# Side-chain substitutions in a nanobody directed at LSm3

The target is the U6 snRNA-associated Sm-like protein LSm3 from Hanseniaspora.

Target sequence: MSNNHTLDKKKNDLVPLDTLRLNLDMPVTVKLRDCRELRGTLQAFDNHCNLVLSDCVETVFKINDETDKIEILESNESEMLVVRGDNVLLLTT

Starting nanobody, numbered sequentially along the chain: DVQLQASGGGSVQAGGSLRLSCVASQNISSAIVNGWYRQVPGSQRERVALILNDIAFYAGSVEGRFTISRDNAKNSIYLQMNNLKPEDSAVYYCRAYTGKNYWGQGTQVTVSS

The predicted pose of the binder on its target:
Amino acid sequence: MSNNHTLDKKKNDLVPLDTLRLNLDMPVTVKLRDCRELRGTLQAFDNHCNLVLSDCVETVFKINDETDKIEILESNESEMLVVRGDNVLLLTT
Amino acid sequence: DVQLQASGGGSVQAGGSLRLSCVASQNISSAIVNGWYRQVPGSQRERVALILNDIAFYAGSVEGRFTISRDNAKNSIYLQMNNLKPEDSAVYYCRAYTGKNYWGQGTQVTVSS
Repeated sequence: MSNNHTLDKKKNDLVPLDTLRLNLDMPVTVKLRDCRELRGTLQAFDNHCNLVLSDCVETVFKINDETDKIEILESNESEMLVVRGDNVLLLTT
Repeated sequence: DVQLQASGGGSVQAGGSLRLSCVASQNISSAIVNGWYRQVPGSQRERVALILNDIAFYAGSVEGRFTISRDNAKNSIYLQMNNLKPEDSAVYYCRAYTGKNYWGQGTQVTVSS
């Protein structure tokens, strides 16, 4: 009911399956453990939180150690991406 | 390299059925994702059906009418299409993802009213 679809850091390995079901065929943002962020349409998922996204924009970033600002290194587009569940840090809508 | 050969398309009247087949040149039992996609000229390719670890997902427009399946012994992916409608007319492409994407060449489905 609240804005609690975002998982906190301590539980990022346990994305609730009901949250995934609610967002099937909808835009999602997925933060990955390797400094990437994906924006795309959720088309499939499994019990291990492997995901299939379509019409994806991938953003590769780093955090500047001196300023604590996020710097975008590159942005890539893909028609379809398969995301391994063990790389998923956070899913937001 | 894996090659996928799609077949089973053709012309059919609305309400009819077709079964699409996709045969892989090598064992694809390790594929994480298998699927069928379709494309109408001038549009982007769209998902019709996917299997992710034995769980099937369908586009809303085909749910209840289409069934995706996989037969690992035959290195094949199938799409059973029932109650076809003119808007189902498209080129249908199969896909296998094993860590690398492989696409079939497409098979034309034409549904006339």

All structures and binding effects described here are inferred by computation rather than observed.

## Design 1: Leu50Phe/Tyr58Phe/Tyr97Leu

The Leu50Phe/Tyr58Phe/Tyr97Leu variant shows reduced predicted binding relative to the starting nanobody, which remains the reference. In that reference, Leu50 of CDR2 rests on target Ala44 and Val52, Tyr58 grazes target Asp25, and Tyr97 of CDR3 lies against target Val82. The variant has no reliable pose, so its contacts cannot be assessed or the loss assigned to one substitution.

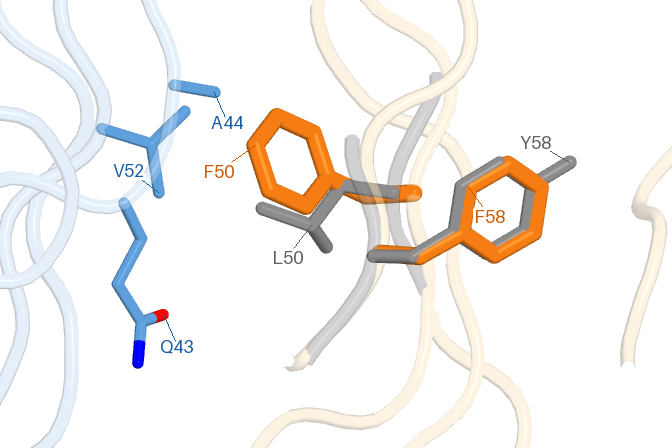
Leu50Phe and Tyr58Phe overlaid on the reference pose near target Gln43, Ala44 and Val52, with old side chains gray, new ones orange and target residues blue. Here and below, any dashes link polar atoms that lie close in one sampled model; the text counts only contacts that most of the models share.

## Design 2: Phe57Asn

The sequence containing Phe57Asn is predicted to bind more tightly and becomes the reference. Phe57 in CDR2 covers target Leu24, Ala44 and Phe45. Asparagine keeps the Ala44 contact and forms a hydrogen bond to the Phe45 backbone, which may be worth more than the lost nonpolar surface.

Elsewhere, binder Arg47 gains a hydrogen bond to the backbone of target Gln43, binder Leu52 reaches target Leu51, and binder Tyr97 reaches target Met80. Binder Val33 eases away from target Val82.

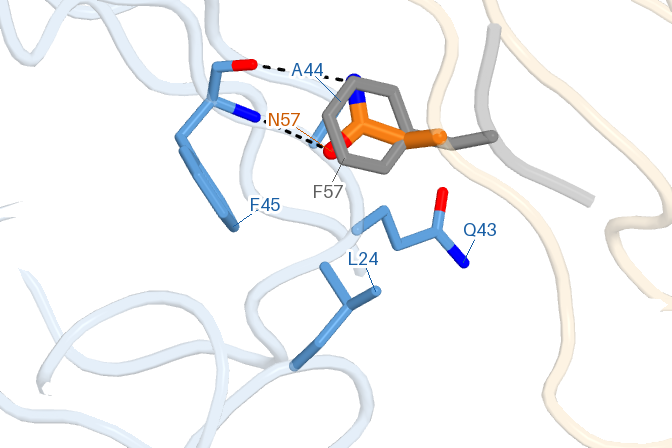
Phe57Asn with target Leu24, Gln43, Ala44 and Phe45.

## Design 3: Leu50Ile/Leu52Ile/Asn101Gly

The Leu50Ile/Leu52Ile/Asn101Gly variant is expected to leave the binder less able to bind than the reference. Ile50 preserves the contacts of Leu50 with target Gln43 and Ala44, while Gly101 in CDR3 gives up only a faint touch on target Met80.

The larger change is at binder position 52 in CDR2. Leucine spans target Ala44, Phe45, Asp46, Asn50, Leu51 and Val52, but isoleucine retains only Phe45 and Asn50. Branching close to the backbone may suit this patch poorly, although the substitution is not isolated here.

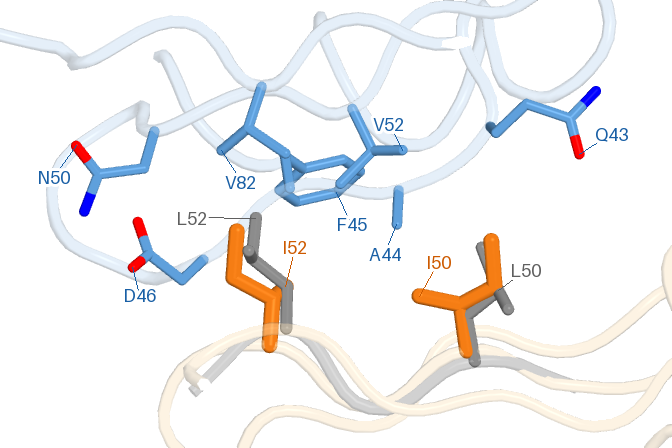
Leu52Ile and Leu50Ile with target Gln43, Ala44, Phe45, Asp46, Asn50, Val52 and Val82.

## Design 4: Ile55Val

The binder bearing Ile55Val outperforms the reference in the predictions and replaces it, carrying Phe57Asn along. Both side chains at this CDR2 position lie against target Asp46, so the contacts do not explain the gain. The extra carbon of isoleucine appears unnecessary beside this acidic residue.

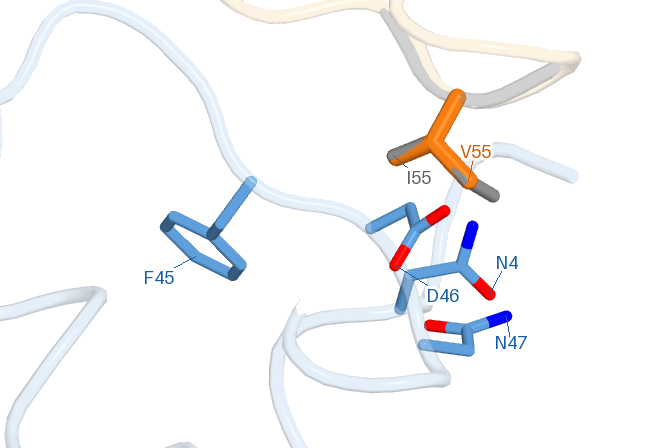
Ile55Val, with the old binder overlaid on the new pose, near target Asn4, Phe45, Asp46 and Asn47.

## Design 5: Ile32Arg/Asn53Lys/Asn57Tyr

Ile32Arg/Asn53Lys/Asn57Tyr strongly disfavors predicted binding and is not retained. In the reference, Ile32 of CDR1 meets target Val82, Asn53 of CDR2 hydrogen-bonds to target Asp46, and Asn57 bonds to the backbone of target Phe45. No dependable pose emerges for the variant. A charge beside valine and the replacement of compact hydrogen-bonding groups are both plausible liabilities, but their effects cannot be separated.

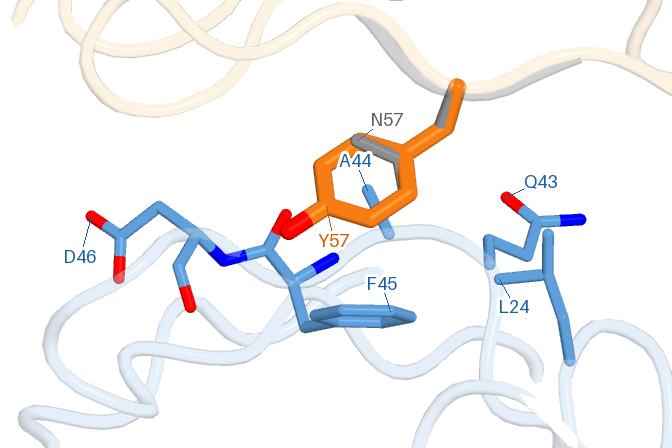
Asn57Tyr overlaid on the reference pose near target Leu24, Gln43, Ala44, Phe45 and Asp46.

## Design 6: Leu52Pro/Tyr58His/Arg95Gln

The Leu52Pro/Tyr58His/Arg95Gln variant shows reduced binding in the model, and the reference stands. Proline reaches only Ala44 and Asp46 of the target patch that leucine covers. In CDR3, Arg95 forms a salt bridge with target Glu79 and leans on Met80, whereas neutral glutamine loses the bridge and merely brushes Met80. His58 stays peripheral, just touching target Leu24. Lost packing and lost charge pairing may both contribute.

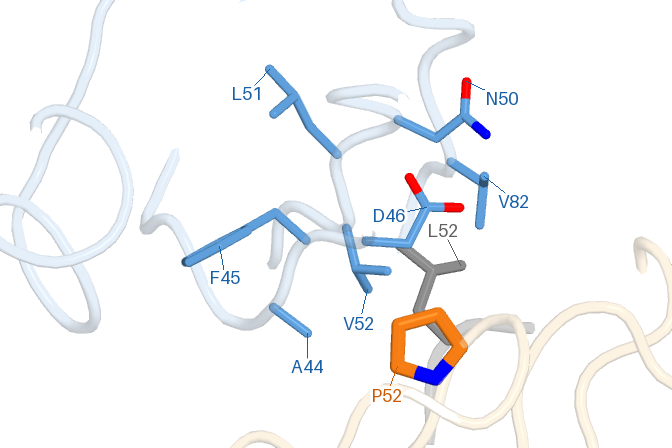
Leu52Pro with target Ala44, Phe45, Asp46, Asn50, Leu51, Val52 and Val82.

## Design 7: Leu52Phe

The sequence containing Leu52Phe is predicted to bind more loosely than the reference and is set aside. The ring keeps every target partner of leucine and extends to Val82. Binder Val33 also settles against target Val52 and Met80, and framework Tyr37 gains a hydrogen bond to target Gln43. These contacts do not account for the decline: a more extensive interface is not necessarily a more favorable one.

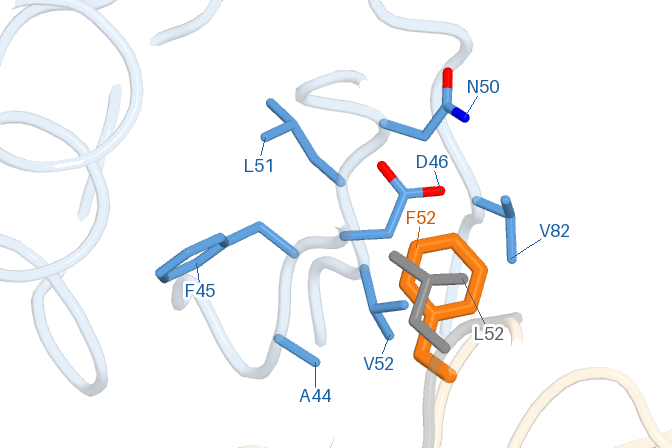
Leu52Phe with target Ala44, Phe45, Asp46, Asn50, Leu51, Val52 and Val82.

## Design 8: Tyr58Phe

The Tyr58Phe variant is expected to leave the binder less able to bind, so tyrosine stays. Tyr58 in CDR2 skims target Leu24 and Asp25, while phenylalanine skims only Leu24. The hydroxyl may suit the polar surroundings of Asp25, but such slight contacts make this uncertain. The hydrogen bond from binder Tyr37 to target Gln43 appears again, without an overall gain.

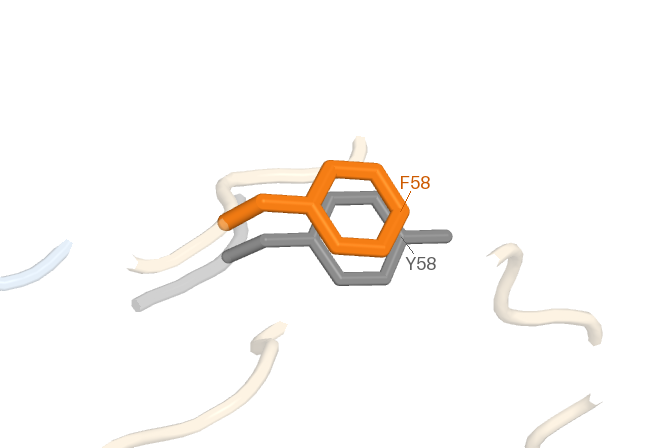
Tyr58Phe, with no target residue near enough to be drawn.

## Design 9: Ile32Leu/Leu52Asn/Asn101Gln

The binder bearing Ile32Leu/Leu52Asn/Asn101Gln falls far short of the reference in the predictions and is dropped. No credible pose is found. The substitutions at 32 and 101, which face target Val82 and Met80 respectively in the reference, are chemically conservative. Leu52Asn, by contrast, offers a polar amide to the patch that includes target Ala44, Leu51 and Val52. It is the likeliest cause, though it is not tested alone.

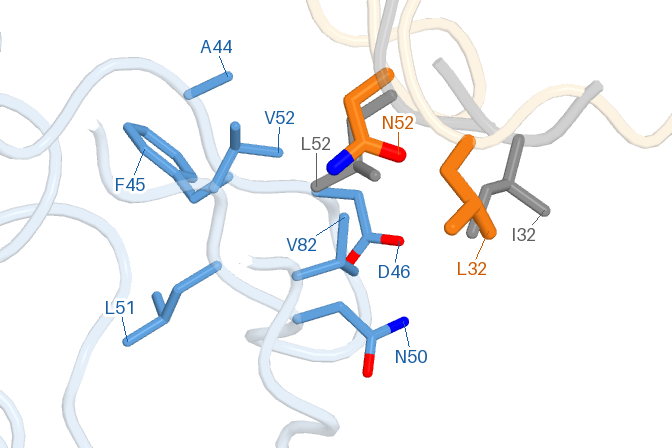
Leu52Asn and Ile32Leu with target Ala44, Phe45, Asp46, Asn50, Leu51, Val52 and Val82.

## Design 10: Val33Ala

Val33Ala in CDR1 strongly disfavors computed binding, and the reference is kept. Valine lightly touches target Val52 and Val82, while alanine only grazes Met80. The penalty is larger than these contacts suggest, especially as binder Leu50 gains packing on target Val52. Valine may fill space at this nonpolar surface or support neighboring binder side chains.

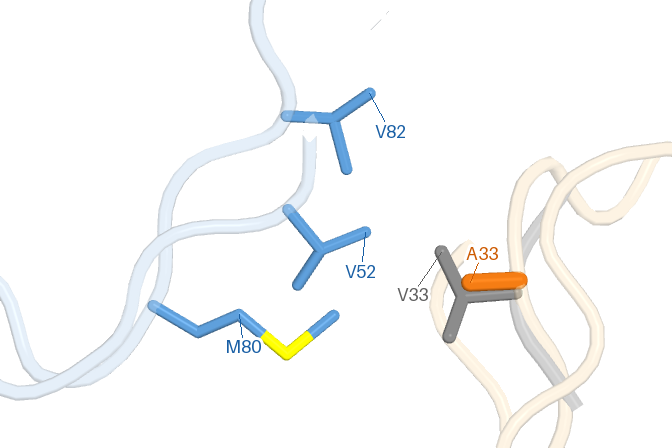
Val33Ala with target Val52, Met80 and Val82.

## Design 11: Ala31Phe/Asn34Ile/Leu52Phe

The Ala31Phe/Asn34Ile/Leu52Phe variant shows improved predicted binding and becomes the reference, with all three substitutions carried forward. CDR1 positions 31 and 34 make no lasting target contact before or after. Phe52 again covers leucine's patch and adds target Val82. Binder Val33 gains packing on target Val52, binder Asn53 on target Asp46, and binder Tyr37 hydrogen-bonds to target Gln43.

Since Leu52Phe alone is unfavorable in design 7, the gain appears to require one or both CDR1 substitutions. They may shape the binder so that it accommodates the ring, but the contacts do not establish this.

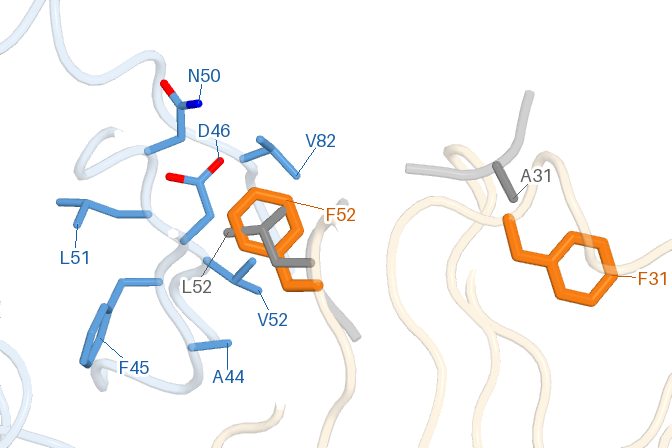
Leu52Phe and Ala31Phe with target Ala44, Phe45, Asp46, Asn50, Leu51, Val52 and Val82.

## Design 12: Asn53Arg

The sequence containing Asn53Arg is predicted to bind more loosely than the reference, so asparagine is retained. Both residues lie against target Asp46, with arginine exchanging the hydrogen bond for a salt bridge. The cost of immobilizing and desolvating a long, charged side chain may exceed what that bridge returns.

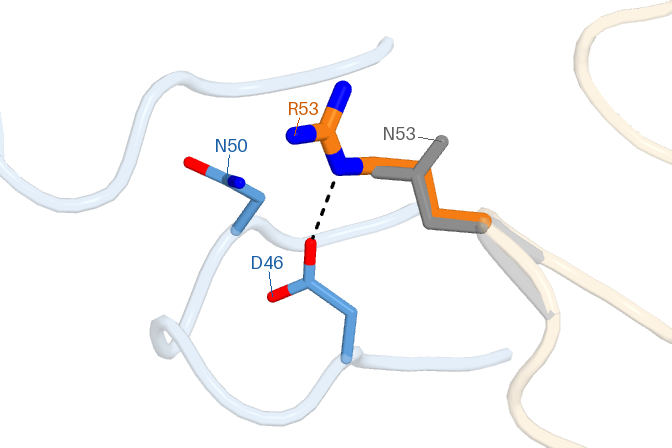
Asn53Arg with target Asp46 and Asn50.

## Design 13: Phe52Ile

The Phe52Ile variant is expected to leave the binder much less able to bind and is not adopted. Isoleucine keeps target Phe45, Asp46, Asn50 and Val52 but loses Ala44, Leu51 and Val82. Binder Tyr97 also loses its hydrogen bond to the backbone of target Met80.

New contacts, from binder Ile32 to target Val82 and binder Trp103 to target Glu79, do not compensate. Together with design 3, this suggests that position 52 needs the right reach and shape as well as hydrophobicity.

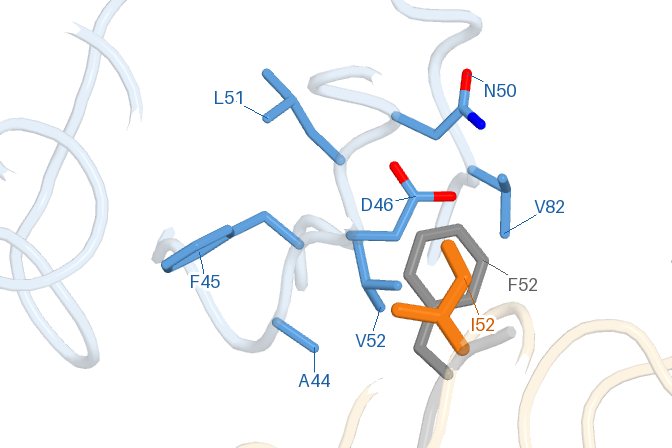
Phe52Ile with target Ala44, Phe45, Asp46, Asn50, Leu51, Val52 and Val82.

## Design 14: Leu50Asp

The binder bearing Leu50Asp greatly underperforms the reference in the model and is discarded. Leucine sits against target Gln43 and Ala44, whereas aspartate finds no stable contact and the nanobody adopts a different pose. Burying a carboxylate there without a positive partner is probably too costly.

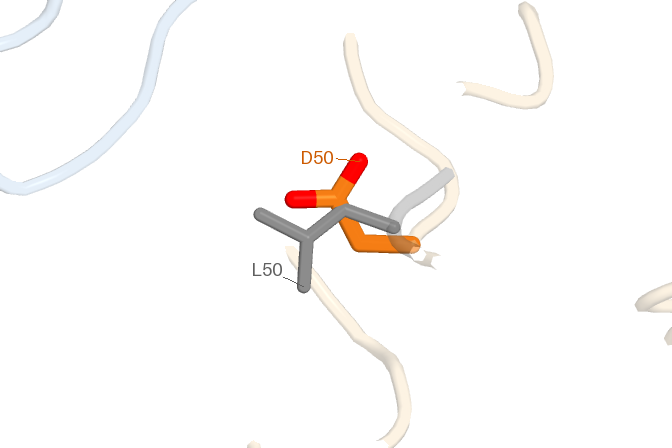
Leu50Asp, with the old binder overlaid on the new pose and no target residue near enough to be drawn.

## Design 15: Asp54Gly/Asn57Phe/Asn101Asp

Asp54Gly/Asn57Phe/Asn101Asp strongly disfavors predicted binding, leaving the reference unchanged. Position 54 in CDR2 has no persistent target contact in either form. Phe57 again covers target Leu24, Ala44 and Phe45 but forfeits the backbone hydrogen bond, reversing design 2. Asn101 rests against target Glu79, so aspartate brings like charges together.

Binder Tyr37 loses its bond to target Gln43, binder Arg47 trades its bond to that residue's backbone for one to its side chain, and binder Leu50 leaves target Ala44. Repulsion and lost hydrogen bonds may share the responsibility.

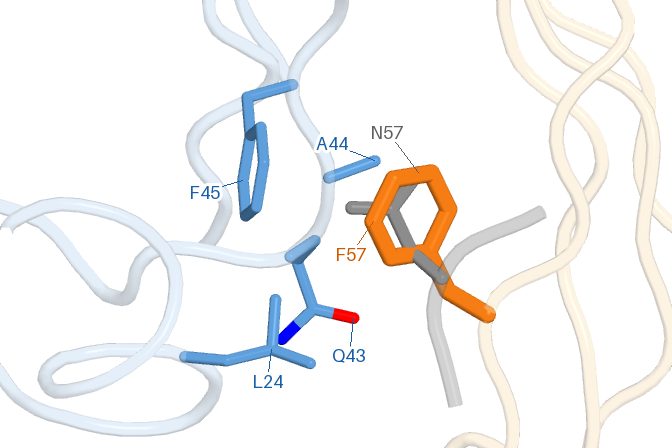
Asn57Phe with target Leu24, Gln43, Ala44 and Phe45.

## Design 16: Phe52Lys

The Phe52Lys variant shows greatly reduced predicted binding and is not kept. A flexible, charged chain replaces the ring that stretches from target Ala44 to Val82, and no reliable pose results. Although target Asp46 is nearby, the patch seems to need nonpolar coverage more than a complementary charge.

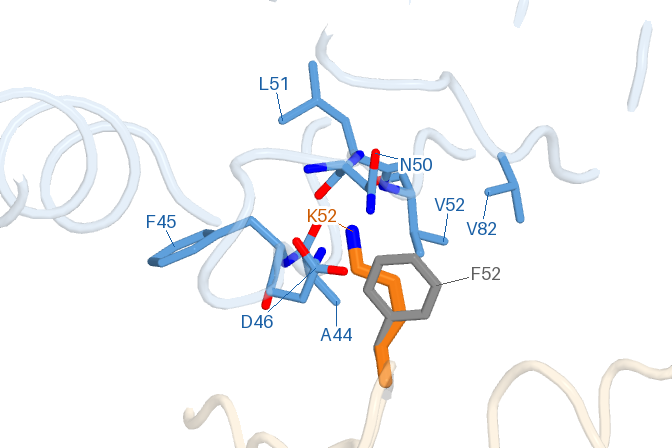
Phe52Lys overlaid on the reference pose near target Ala44, Phe45, Asp46, Asn50, Leu51, Val52 and Val82.

## Design 17: Phe52Val/Asn57Trp/Arg95Lys

The sequence containing Phe52Val/Asn57Trp/Arg95Lys is predicted to bind far more loosely, and the reference stands. Valine shrinks the binder's most widely engaged side chain, tryptophan replaces the amide bonded to the backbone of target Phe45, and lysine replaces the arginine lying on target Met80. The pose is unresolved and no single cause is isolated, though the result agrees with earlier trends at binder positions 52 and 57.

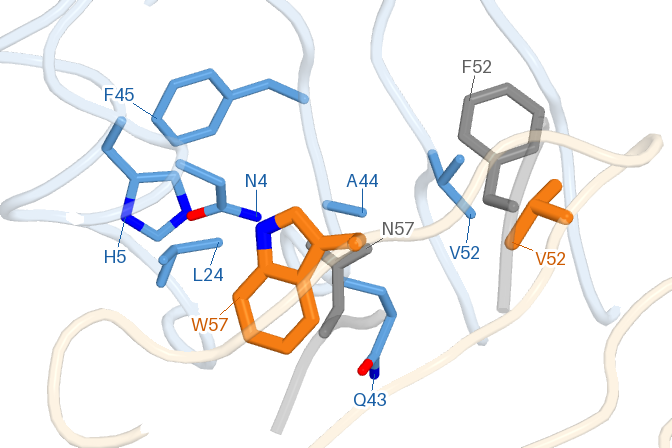
Phe52Val and Asn57Trp with target Asn4, His5, Leu24, Gln43, Ala44, Phe45 and Val52.

## The resulting binder and the target's preferences

Design 11 is the best overall, carrying Ala31Phe/Asn34Ile/Leu52Phe/Ile55Val/Phe57Asn. Its predicted binding is far better than that of the starting nanobody, and its interface is modelled with moderate confidence.

Final sequence: DVQLQASGGGSVQAGGSLRLSCVASQNISSFIVIGWYRQVPGSQRERVALIFNDVANYAGSVEGRFTISRDNAKNSIYLQMNNLKPEDSAVYYCRAYTGKNYWGQGTQVTVSS

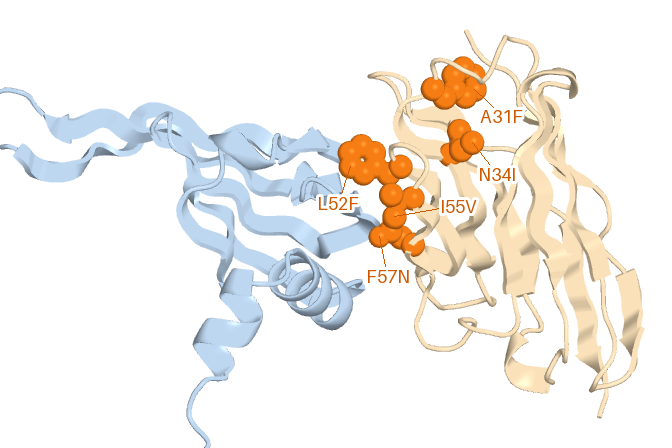
The final complex, with the target pale blue, the binder pale orange and the side chains that differ from the start as orange spheres.

The predictions favor nonpolar coverage of the target strands bearing Ala44, Val52, Met80 and Val82. Binder position 52 carries the broadest contact and calls for leucine or phenylalanine, the latter favored only in the company of Phe31 and Ile34. Binder Leu50 covers target Gln43 and Ala44, Val33 meets target Val52 and Met80, and Tyr97 covers target Met80 and Val82 while bonding to the Met80 backbone.

Around this core, compact side chains are preferred: binder Asn57 for the backbone of target Phe45, and Asn53 and Val55 for target Asp46. Binder Tyr58 is best left with its hydroxyl. The final model also pairs framework Arg47 with target Asp25 and Gln43, and Tyr37 with Gln43, although neither binder position is varied. Binder Arg95 rests on target Met80, and neutral Asn101 on target Glu79.

The predictions disfavor charge at binder positions 50 and 52, isoleucine at 52, alanine at 33, arginine at 53 and phenylalanine in place of Asn57. Other aromatic residues at 57, smaller residues at 52 and an acid at 101 also appear best avoided, though that evidence comes only from combined substitutions.